The target was an FeS cluster biogenesis domain-containing protein from Burkholderiales.

Target sequence: MITVTPAAARQILIAAEQAGMEEPLLRIAARFDDDTDELEIGMGFDDRREQDEEIRSEGVILLVSPTSRVPLEGTVLDYVETAPDEFRFVFGRDPQHED

Starting minibinder sequence: MRRRRRSRYIVYVYVEYEVERDGRRETYTEEAVRVAYDEEEVRRVIAEFRTAFLELFAELKARRMFLYFRIRRLR

The two are predicted to dock like this:
């Protein structure tokens, strides 16, 4: 399953609160990109849909459609320092999952 | 450009958002286009937009907003 780190969750929850959201519903959607041979992952604040899987992680409610569930297995959303004083959201793999 | 550059990718950045005005809900899609010279730069561009997304969401006062990408390899 997909999860978020505490650092990423803190930034997401701050943004949801500033926007006045009642619930921090974050949609993660994945599709394979033939040109890069990599998974493209979209994200955003969205409404629930009937077919979504809901995953609670660090106070964030992740919404995942059926087509994104398998591609997102073992994925972790983190918020990390990628350069001095530059922090970015990144998607990586859970260390517990097979390489 | 005056000098030939080794752009290898076009990154299309899409933001779909919904706002509510006067009791009506309106959906918009905005597009930004970036060029990138290698896959590392593609990842950097994407990460920058993902981070900027949160500030934009609050500024637009959107009910929902979804960020996604399309990448085209050149040559």
């Amino acid at each position: 399953m997909i999860t978020v780190t505490p650092a990423a969750a803190r930034q997401i929850l701050i943004a949801a609160e500033q926007a006045g959201m009642e619930e921090p519903l974050l949609r993660i959607a994945a599709r394979f990109d033939d040109d890069t041979d990599e998974l493209e992952i979209g994200m955003g604040f969205d409404d629930r849909r009937e077919q979504d899987e809901e995953i609670r992680s660090e106070g964030v409610i992740l919404l995942v459609s059926p087509t994104s569930r398998v591609p997102l297995e073992g994925t972790v959303l983190d918020y990390v320092e990628t350069a001095p004083d530059e922090f970015r959201f990144v998607f990586g793999r859970d260390p517990q999952h097979e390489d | 450009m005056r000098r030939r550059r080794r752009s290898r990718y076009i990154v299309y950045v899409y933001v779909e958002y919904e706002v509510e005005r006067d009791g009506r809900r309106e959906t918009y899609t905005e597009e930004a286009v970036r060029v990138a010279y290698d896959e590392e730069e593609v990842r950097r561009v994407i990460a920058e937009f993902r981070t900027a997304f949160l500030e934009l969401f609050a500024e637009l006062k959107a009910r929902r907003m979804f960020l996604y990408f399309r990448i085209r390899r050149l040559r």

All structures and binding outcomes described here were computed, not measured.

The first trial made the substitutions T51D and R64E in the starting binder, which served as the template until a better design replaced it. The pair was predicted to impair binding severely, and no reliable complex emerged. T51, on the binder's helix, had rested against target R88 and hydrogen-bonded to the backbone of target F89. R64, on the binder's third strand, had formed a salt bridge with target D46, so a glutamate there may have turned attraction into repulsion.

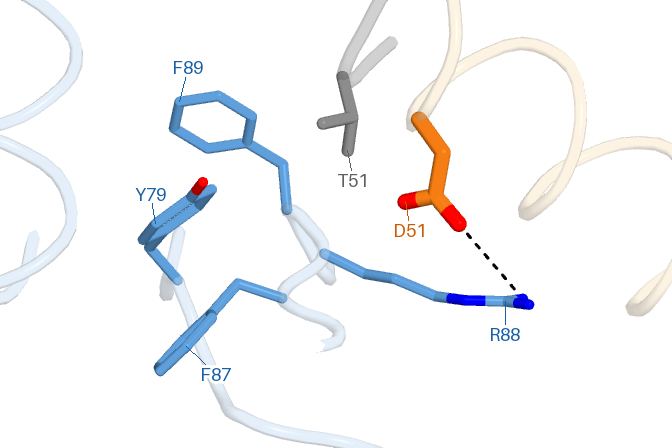
T51D beside target R88 and F89, with the old side chain in gray, the new one in orange and target residues in blue. The close-ups each come from a single predicted structure, whose polar contacts are dashed; only those that persist from model to model count as bonds in the text.

With L54F and F69Y in trial 2, predicted binding was essentially unchanged, and the template stayed. On the helix, L54 had touched target Q11, A15, F45 and F89. Phenylalanine gave up Q11 and reached I12 and M43, suggesting room for a ring in this hydrophobic patch. On the third strand, Y69 settled against target I41, which F69 had only grazed.

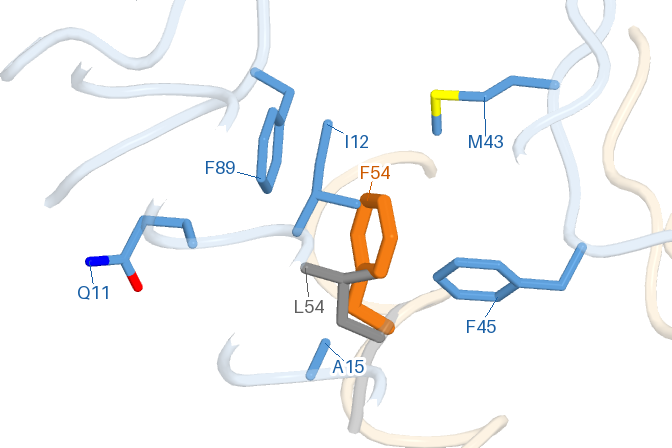
L54F among target I12, A15, M43, F45 and F89.

Trial 3 combined R44E with F66Q and was expected to hurt. Binder F66 had lain across target R27, A29 and the strand from G42 to G44. Glutamine retained G44 and hydrogen-bonded to D46 but left the rest, possibly a poor exchange for broad nonpolar cover. The helix's new E44 only brushed target R88.

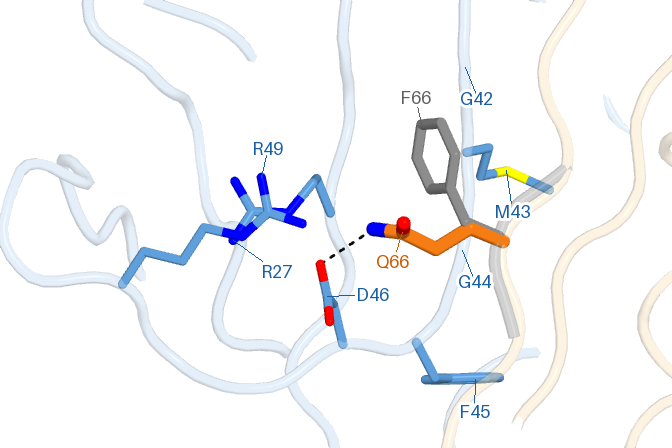
F66Q near target R27, G44 and D46.

M65I, F66M and F69M, all on the third strand, made up trial 4. A large loss of binding was predicted, with no dependable placement of the binder. M65 had paired its backbone with that of target F45. Isoleucine branches close to the backbone and might have crowded that pairing, although any of the substitutions could have contributed.

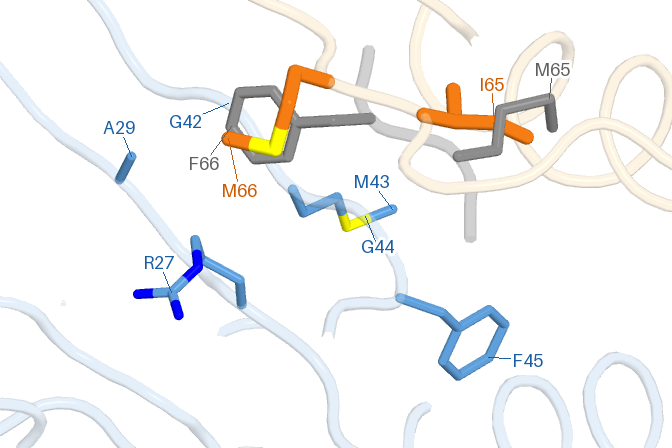
F66M and M65I beside target R27 and G42 to F45.

Trial 5 paired T51W with M65I. This was expected to hurt badly, and the binder's position was uncertain. Tryptophan is far bulkier than the threonine that had fitted against target R88 and F89, and lacks its hydroxyl. Because M65I was present again, the loss could not be assigned to position 51.

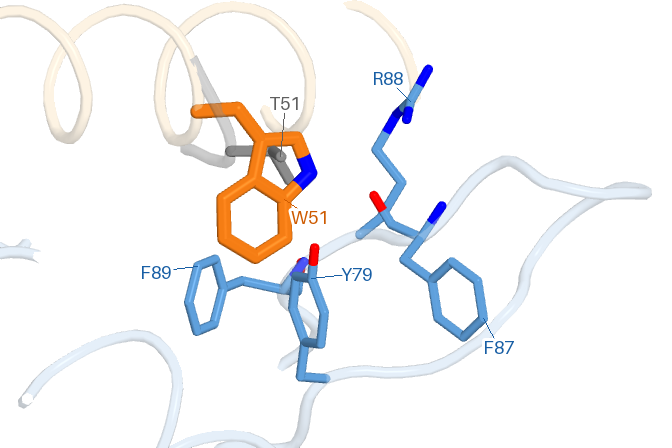
T51W, laid onto the template's pose, near target F87, R88 and F89.

In trial 6, L54Y and R64Q were predicted to impair binding greatly, leaving no trustworthy complex. Phenylalanine had been tolerated at binder position 54, so tyrosine's added hydroxyl may have been unwelcome among target A15, F45 and F89. Glutamine at 64 also removed the charge that had paired with target D46.

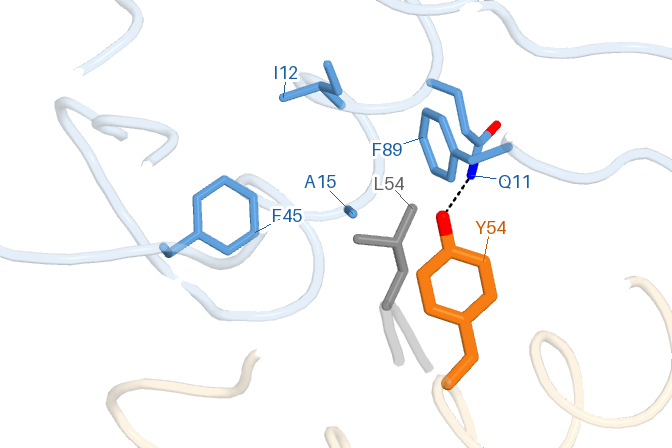
L54Y among target A15, F45 and F89.

Trial 7 introduced T51F and F57W on the helix, and predicted binding fell sharply. No convincing arrangement of the chains was found. F57 had nestled against target A19, M21 and F45, while T51 had sat close to the target backbone at F89. Either site may have lacked space for a larger side chain.

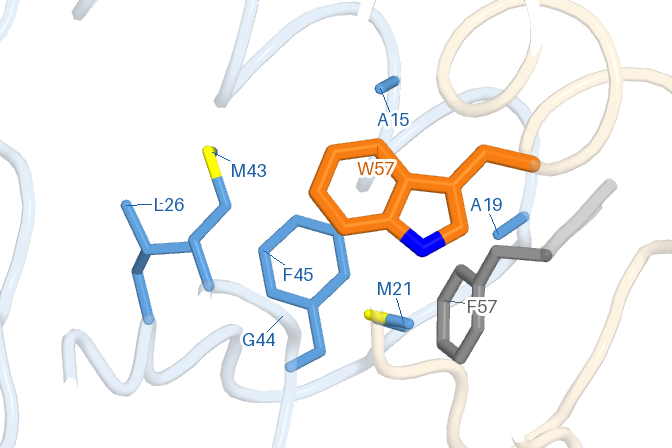
F57W near target A19, M21 and F45.

The substitutions of trial 8, A47Q and I71A, were expected to hurt. On the helix, Q47 kept alanine's contact with target R88 and added V90, but neighboring binder E48 lost its salt bridge to R88. On the third strand, I71 had leaned on target T36, whereas alanine scarcely reached E38. These losses may have outweighed the added contact.

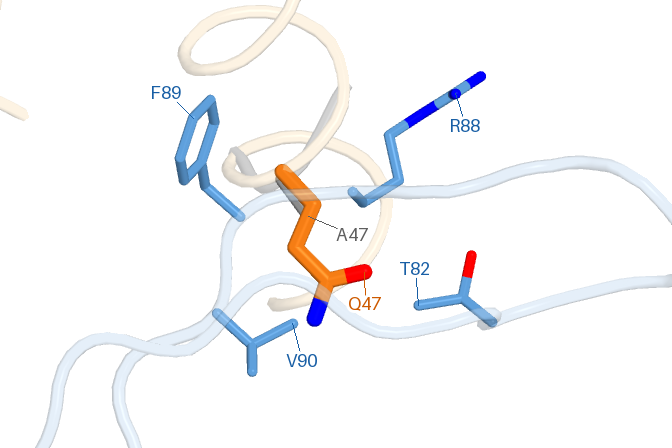
A47Q beside target R88 and V90.

Trial 9 brought together R43E, F69Y and R70I, which were predicted to impair binding. The third strand gained backbone hydrogen bonds, from Y69 to target I41 and from I71 to target L39. Binder position 70 left the like-charged target R31, but its isoleucine now lay against acidic E38 and E40 with no charge to offer. The helix also lost its salt bridges from R43 to target E38 and from E48 to target R88, which may have offset the longer pairing.

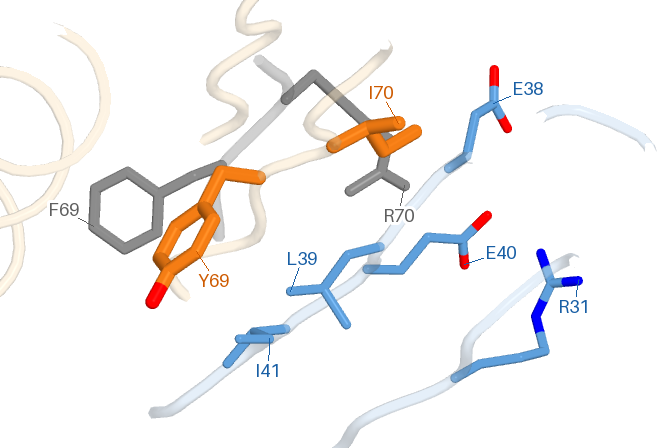
R70I and F69Y along target E38 to I41.

In trial 10, M65G and F66M were predicted to improve binding, and this design became the template. G65 preserved the backbone bond to target F45. M66 still covered target R27, M43 and G44, trading A29 and G42 for D46. Elsewhere in the binder, Y68 met target G42, F69 paired with the backbone of I41, and K61 hydrogen-bonded to the backbone of Q18. Glycine and flexible methionine may have let the strand seat more fully. Since F66M had also been part of trial 4, its effect seemed to depend on its neighbors.

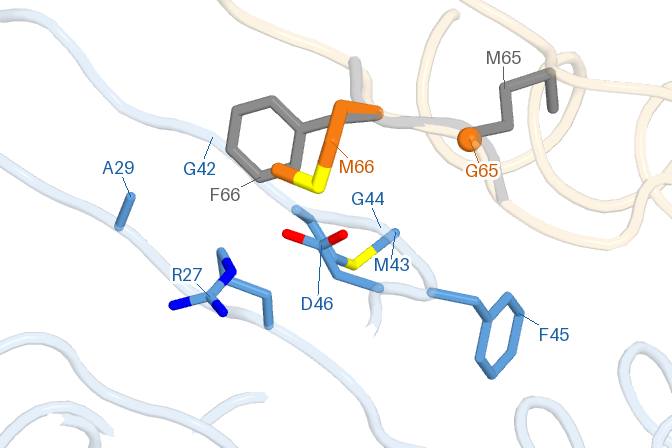
F66M and M65G against target R27 and G42 to D46.

Trial 11 applied G65K and Y68V to the new template. They were expected to hurt considerably, and the complex could not be modelled with confidence. Valine probably offered less cover for target G42, whose lack of a side chain leaves space for a ring. Lysine put bulk and charge beside the backbone pairing with target F45, though the original methionine showed that length alone could be accommodated.

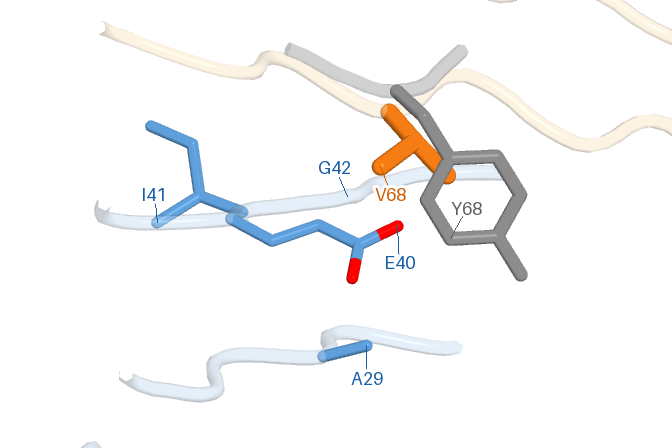
Y68V, laid onto the template's pose, near target I41 and G42.

For E48D, R63Y and L67F in trial 12, the prediction was much weaker binding, with no settled position for the binder. On the third strand, tyrosine could not keep R63's salt bridge to target D47, and a ring at 67 might have disturbed the backbone pairing with target M43. On the helix, E48 had been making only marginal contact with target R88.

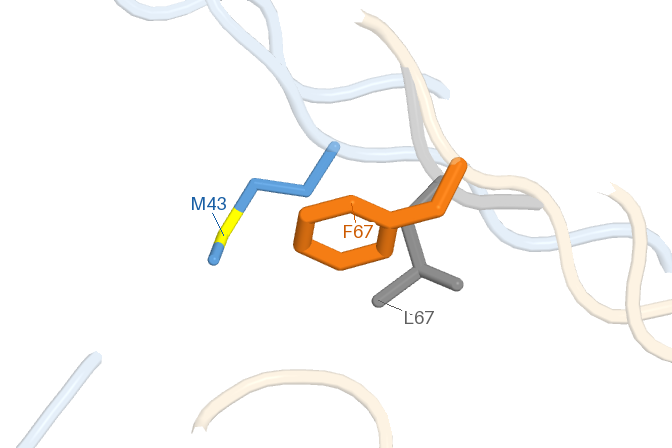
L67F beside target M43.

Trial 13 placed R50Q and F57R on the helix and was predicted to impair binding markedly. Q50 kept arginine's contacts with target M43 and F91 and added F89. R57 held on to target F45 but lost A19 and M21, and binder K61 lost its bond to target Q18. A charge on this hydrophobic surface was a plausible cause, though it was not tested alone.

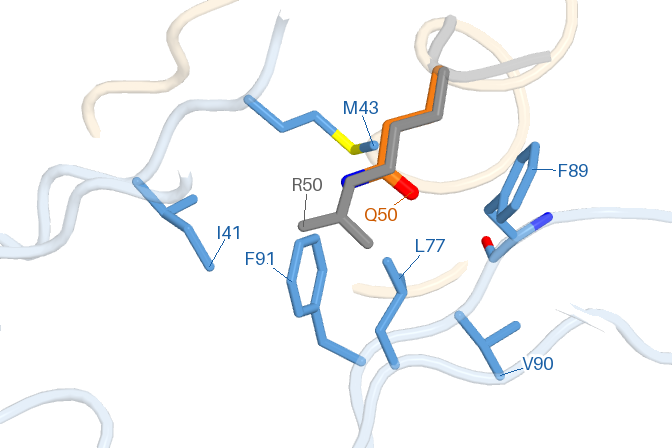
R50Q near target M43, F89 and F91.

E48D and R50S, in trial 14, were expected to help and were carried into the template. D48 formed a salt bridge with target R88, which E48 had hardly reached. Serine only skimmed target M43, F89 and F91, yet binder I46 now met F91, and T51 regained its contact with R88 and its bond to the F89 backbone. Removing the long arginine may have let the helix settle closer. The result also suggested that E48D alone did not explain trial 12.

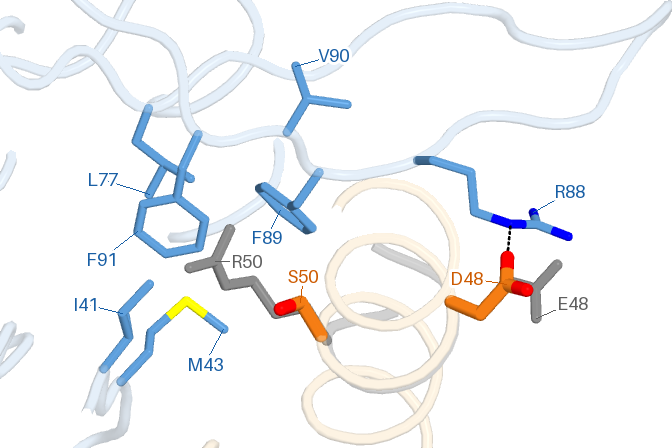
R50S and E48D near target M43, R88, F89 and F91.

Trial 15 combined L54F, F57V and R64K. Binding was predicted to improve, and the template took on all three. F54 kept leucine's contacts with target A15, M43, F45 and F89 and extended to I12 and L26. The smaller V57 touched only F45, while binder A58 came against target Q18. K64 remained positive, with its salt bridge moving from target D46 to D47. L54F had brought no clear gain in trial 2, so the ring may have benefited from smaller neighbors at 50 and 57.

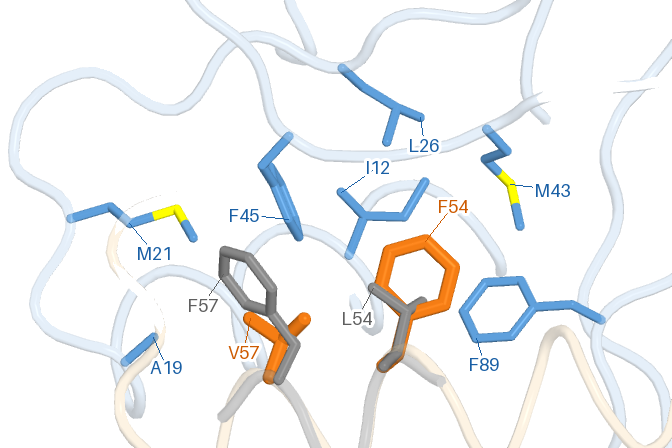
L54F and F57V among target I12, L26, M43, F45 and F89.

Trial 16 altered the binder's loops with R6G, D38S and K61R. These were expected to make little difference and were not kept. Positions 6 and 38 had no lasting contact with the target before or after. R61 reproduced lysine's hydrogen bond to the backbone of target Q18 and its contact with A19, as might be expected of another long, basic side chain.

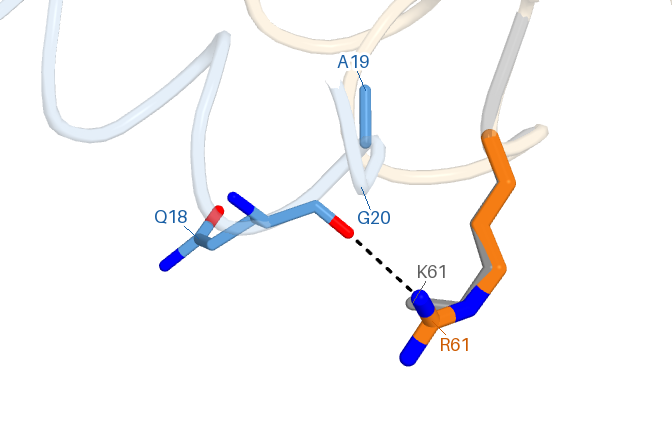
K61R beside target Q18, A19 and G20.

T27I, E59R and R63K, in trial 17, left predicted binding about level and the template unchanged. Binder positions 27, on the second strand, and 59, on the helix, stayed clear of the target. K63 lost arginine's salt bridge to target D47 and only grazed G20 and M21. Binder K64 gained packing against D47, perhaps making that bridge dispensable.

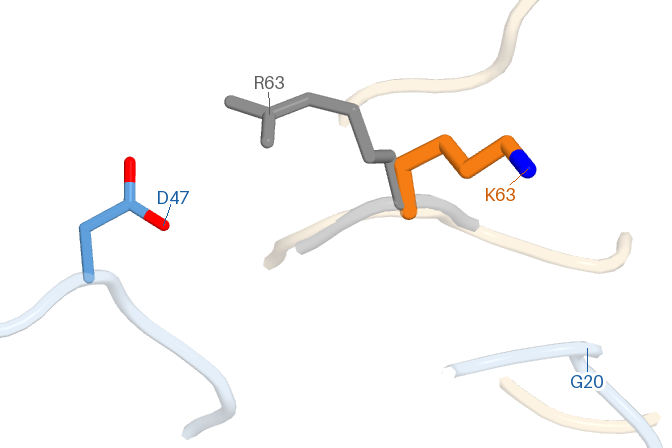
R63K near target G20 and D47.

Trial 18 introduced A47G, S50G and I71D, which were predicted to impair binding heavily and gave no reliable complex. A47 had touched target R88, and S50 had sat lightly by M43, F89 and F91. Glycines at these sites may have loosened the helix. Binder I71 had both paired with and leaned on target L39, where aspartate would have replaced nonpolar contact with a charge close to acidic E38 and E40.

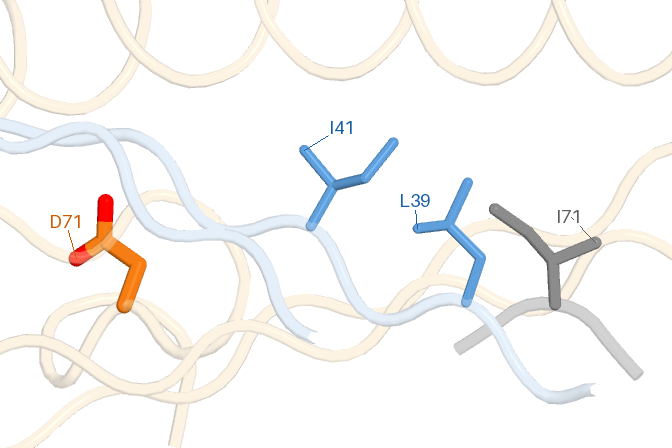
I71D, laid onto the template's pose, beside target L39 and I41.

In trial 19, V33I on the second strand and V45I on the helix were expected neither to help nor to hurt appreciably, and the template was retained. Both were conservative substitutions, and neither position made steady contact with the target before or after.

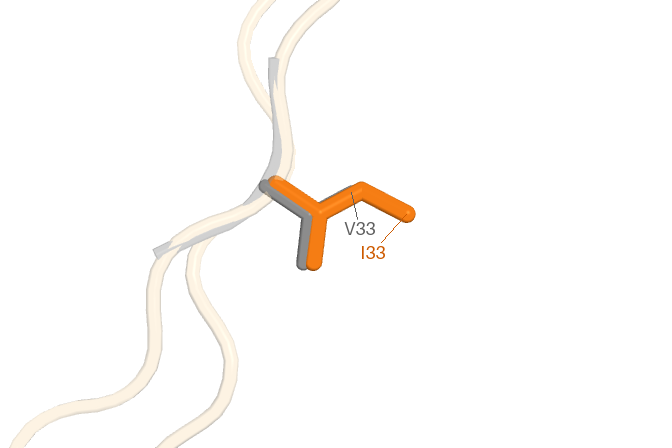
V33I, with no target residue close enough to be drawn.

The best design was that of trial 15, carrying E48D, R50S, L54F, F57V, R64K, M65G and F66M. It was predicted to bind far better than the starting design, through a confidently modelled interface.

Final sequence: MRRRRRSRYIVYVYVEYEVERDGRRETYTEEAVRVAYDEEEVRRVIADFSTAFFELVAELKARKGMLYFRIRRLR

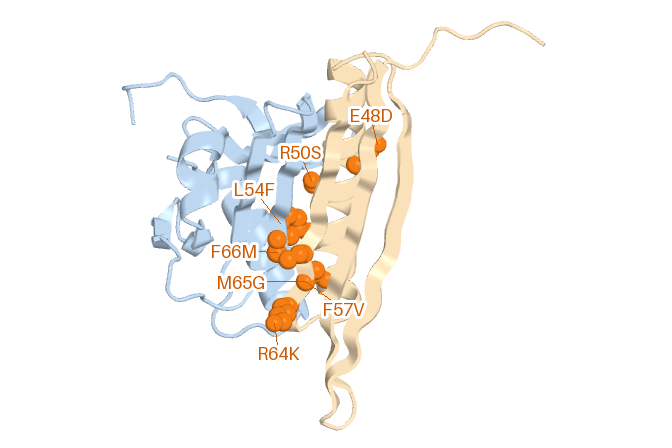
The final complex, with the target in pale blue, the binder in pale orange and side chains that differ from the start as orange spheres.

Overall, the predictions favored a binder that laid a strand along the target's strand and a helix over the adjoining hydrophobic patch. Binder positions 65, 67, 69 and 71 paired with the backbones of target F45, M43, I41 and L39. The preferred strand had glycine at 65, methionine and tyrosine at 66 and 68 over target G42 to G44, and a hydrophobic side chain at 71. Positive charges flanked it, with K64 facing target D47 and with R70 and R72 facing the acidic stretch at E38 and E40.

On the helix, the predictions favored phenylalanine at 54, reaching target I12, L26, M43, F45 and F89, with a small serine at 50 and a modest nonpolar residue at 57. D48 paired with target R88, and T51 bonded to the F89 backbone. Designs fared poorly when they replaced T51, removed the positive charge at 64, put tyrosine at 54, placed tryptophan or arginine at 57, used isoleucine or lysine at 65, or added glycines to the helix. Because every trial combined substitutions, these preferences remained inferences from groups of changes.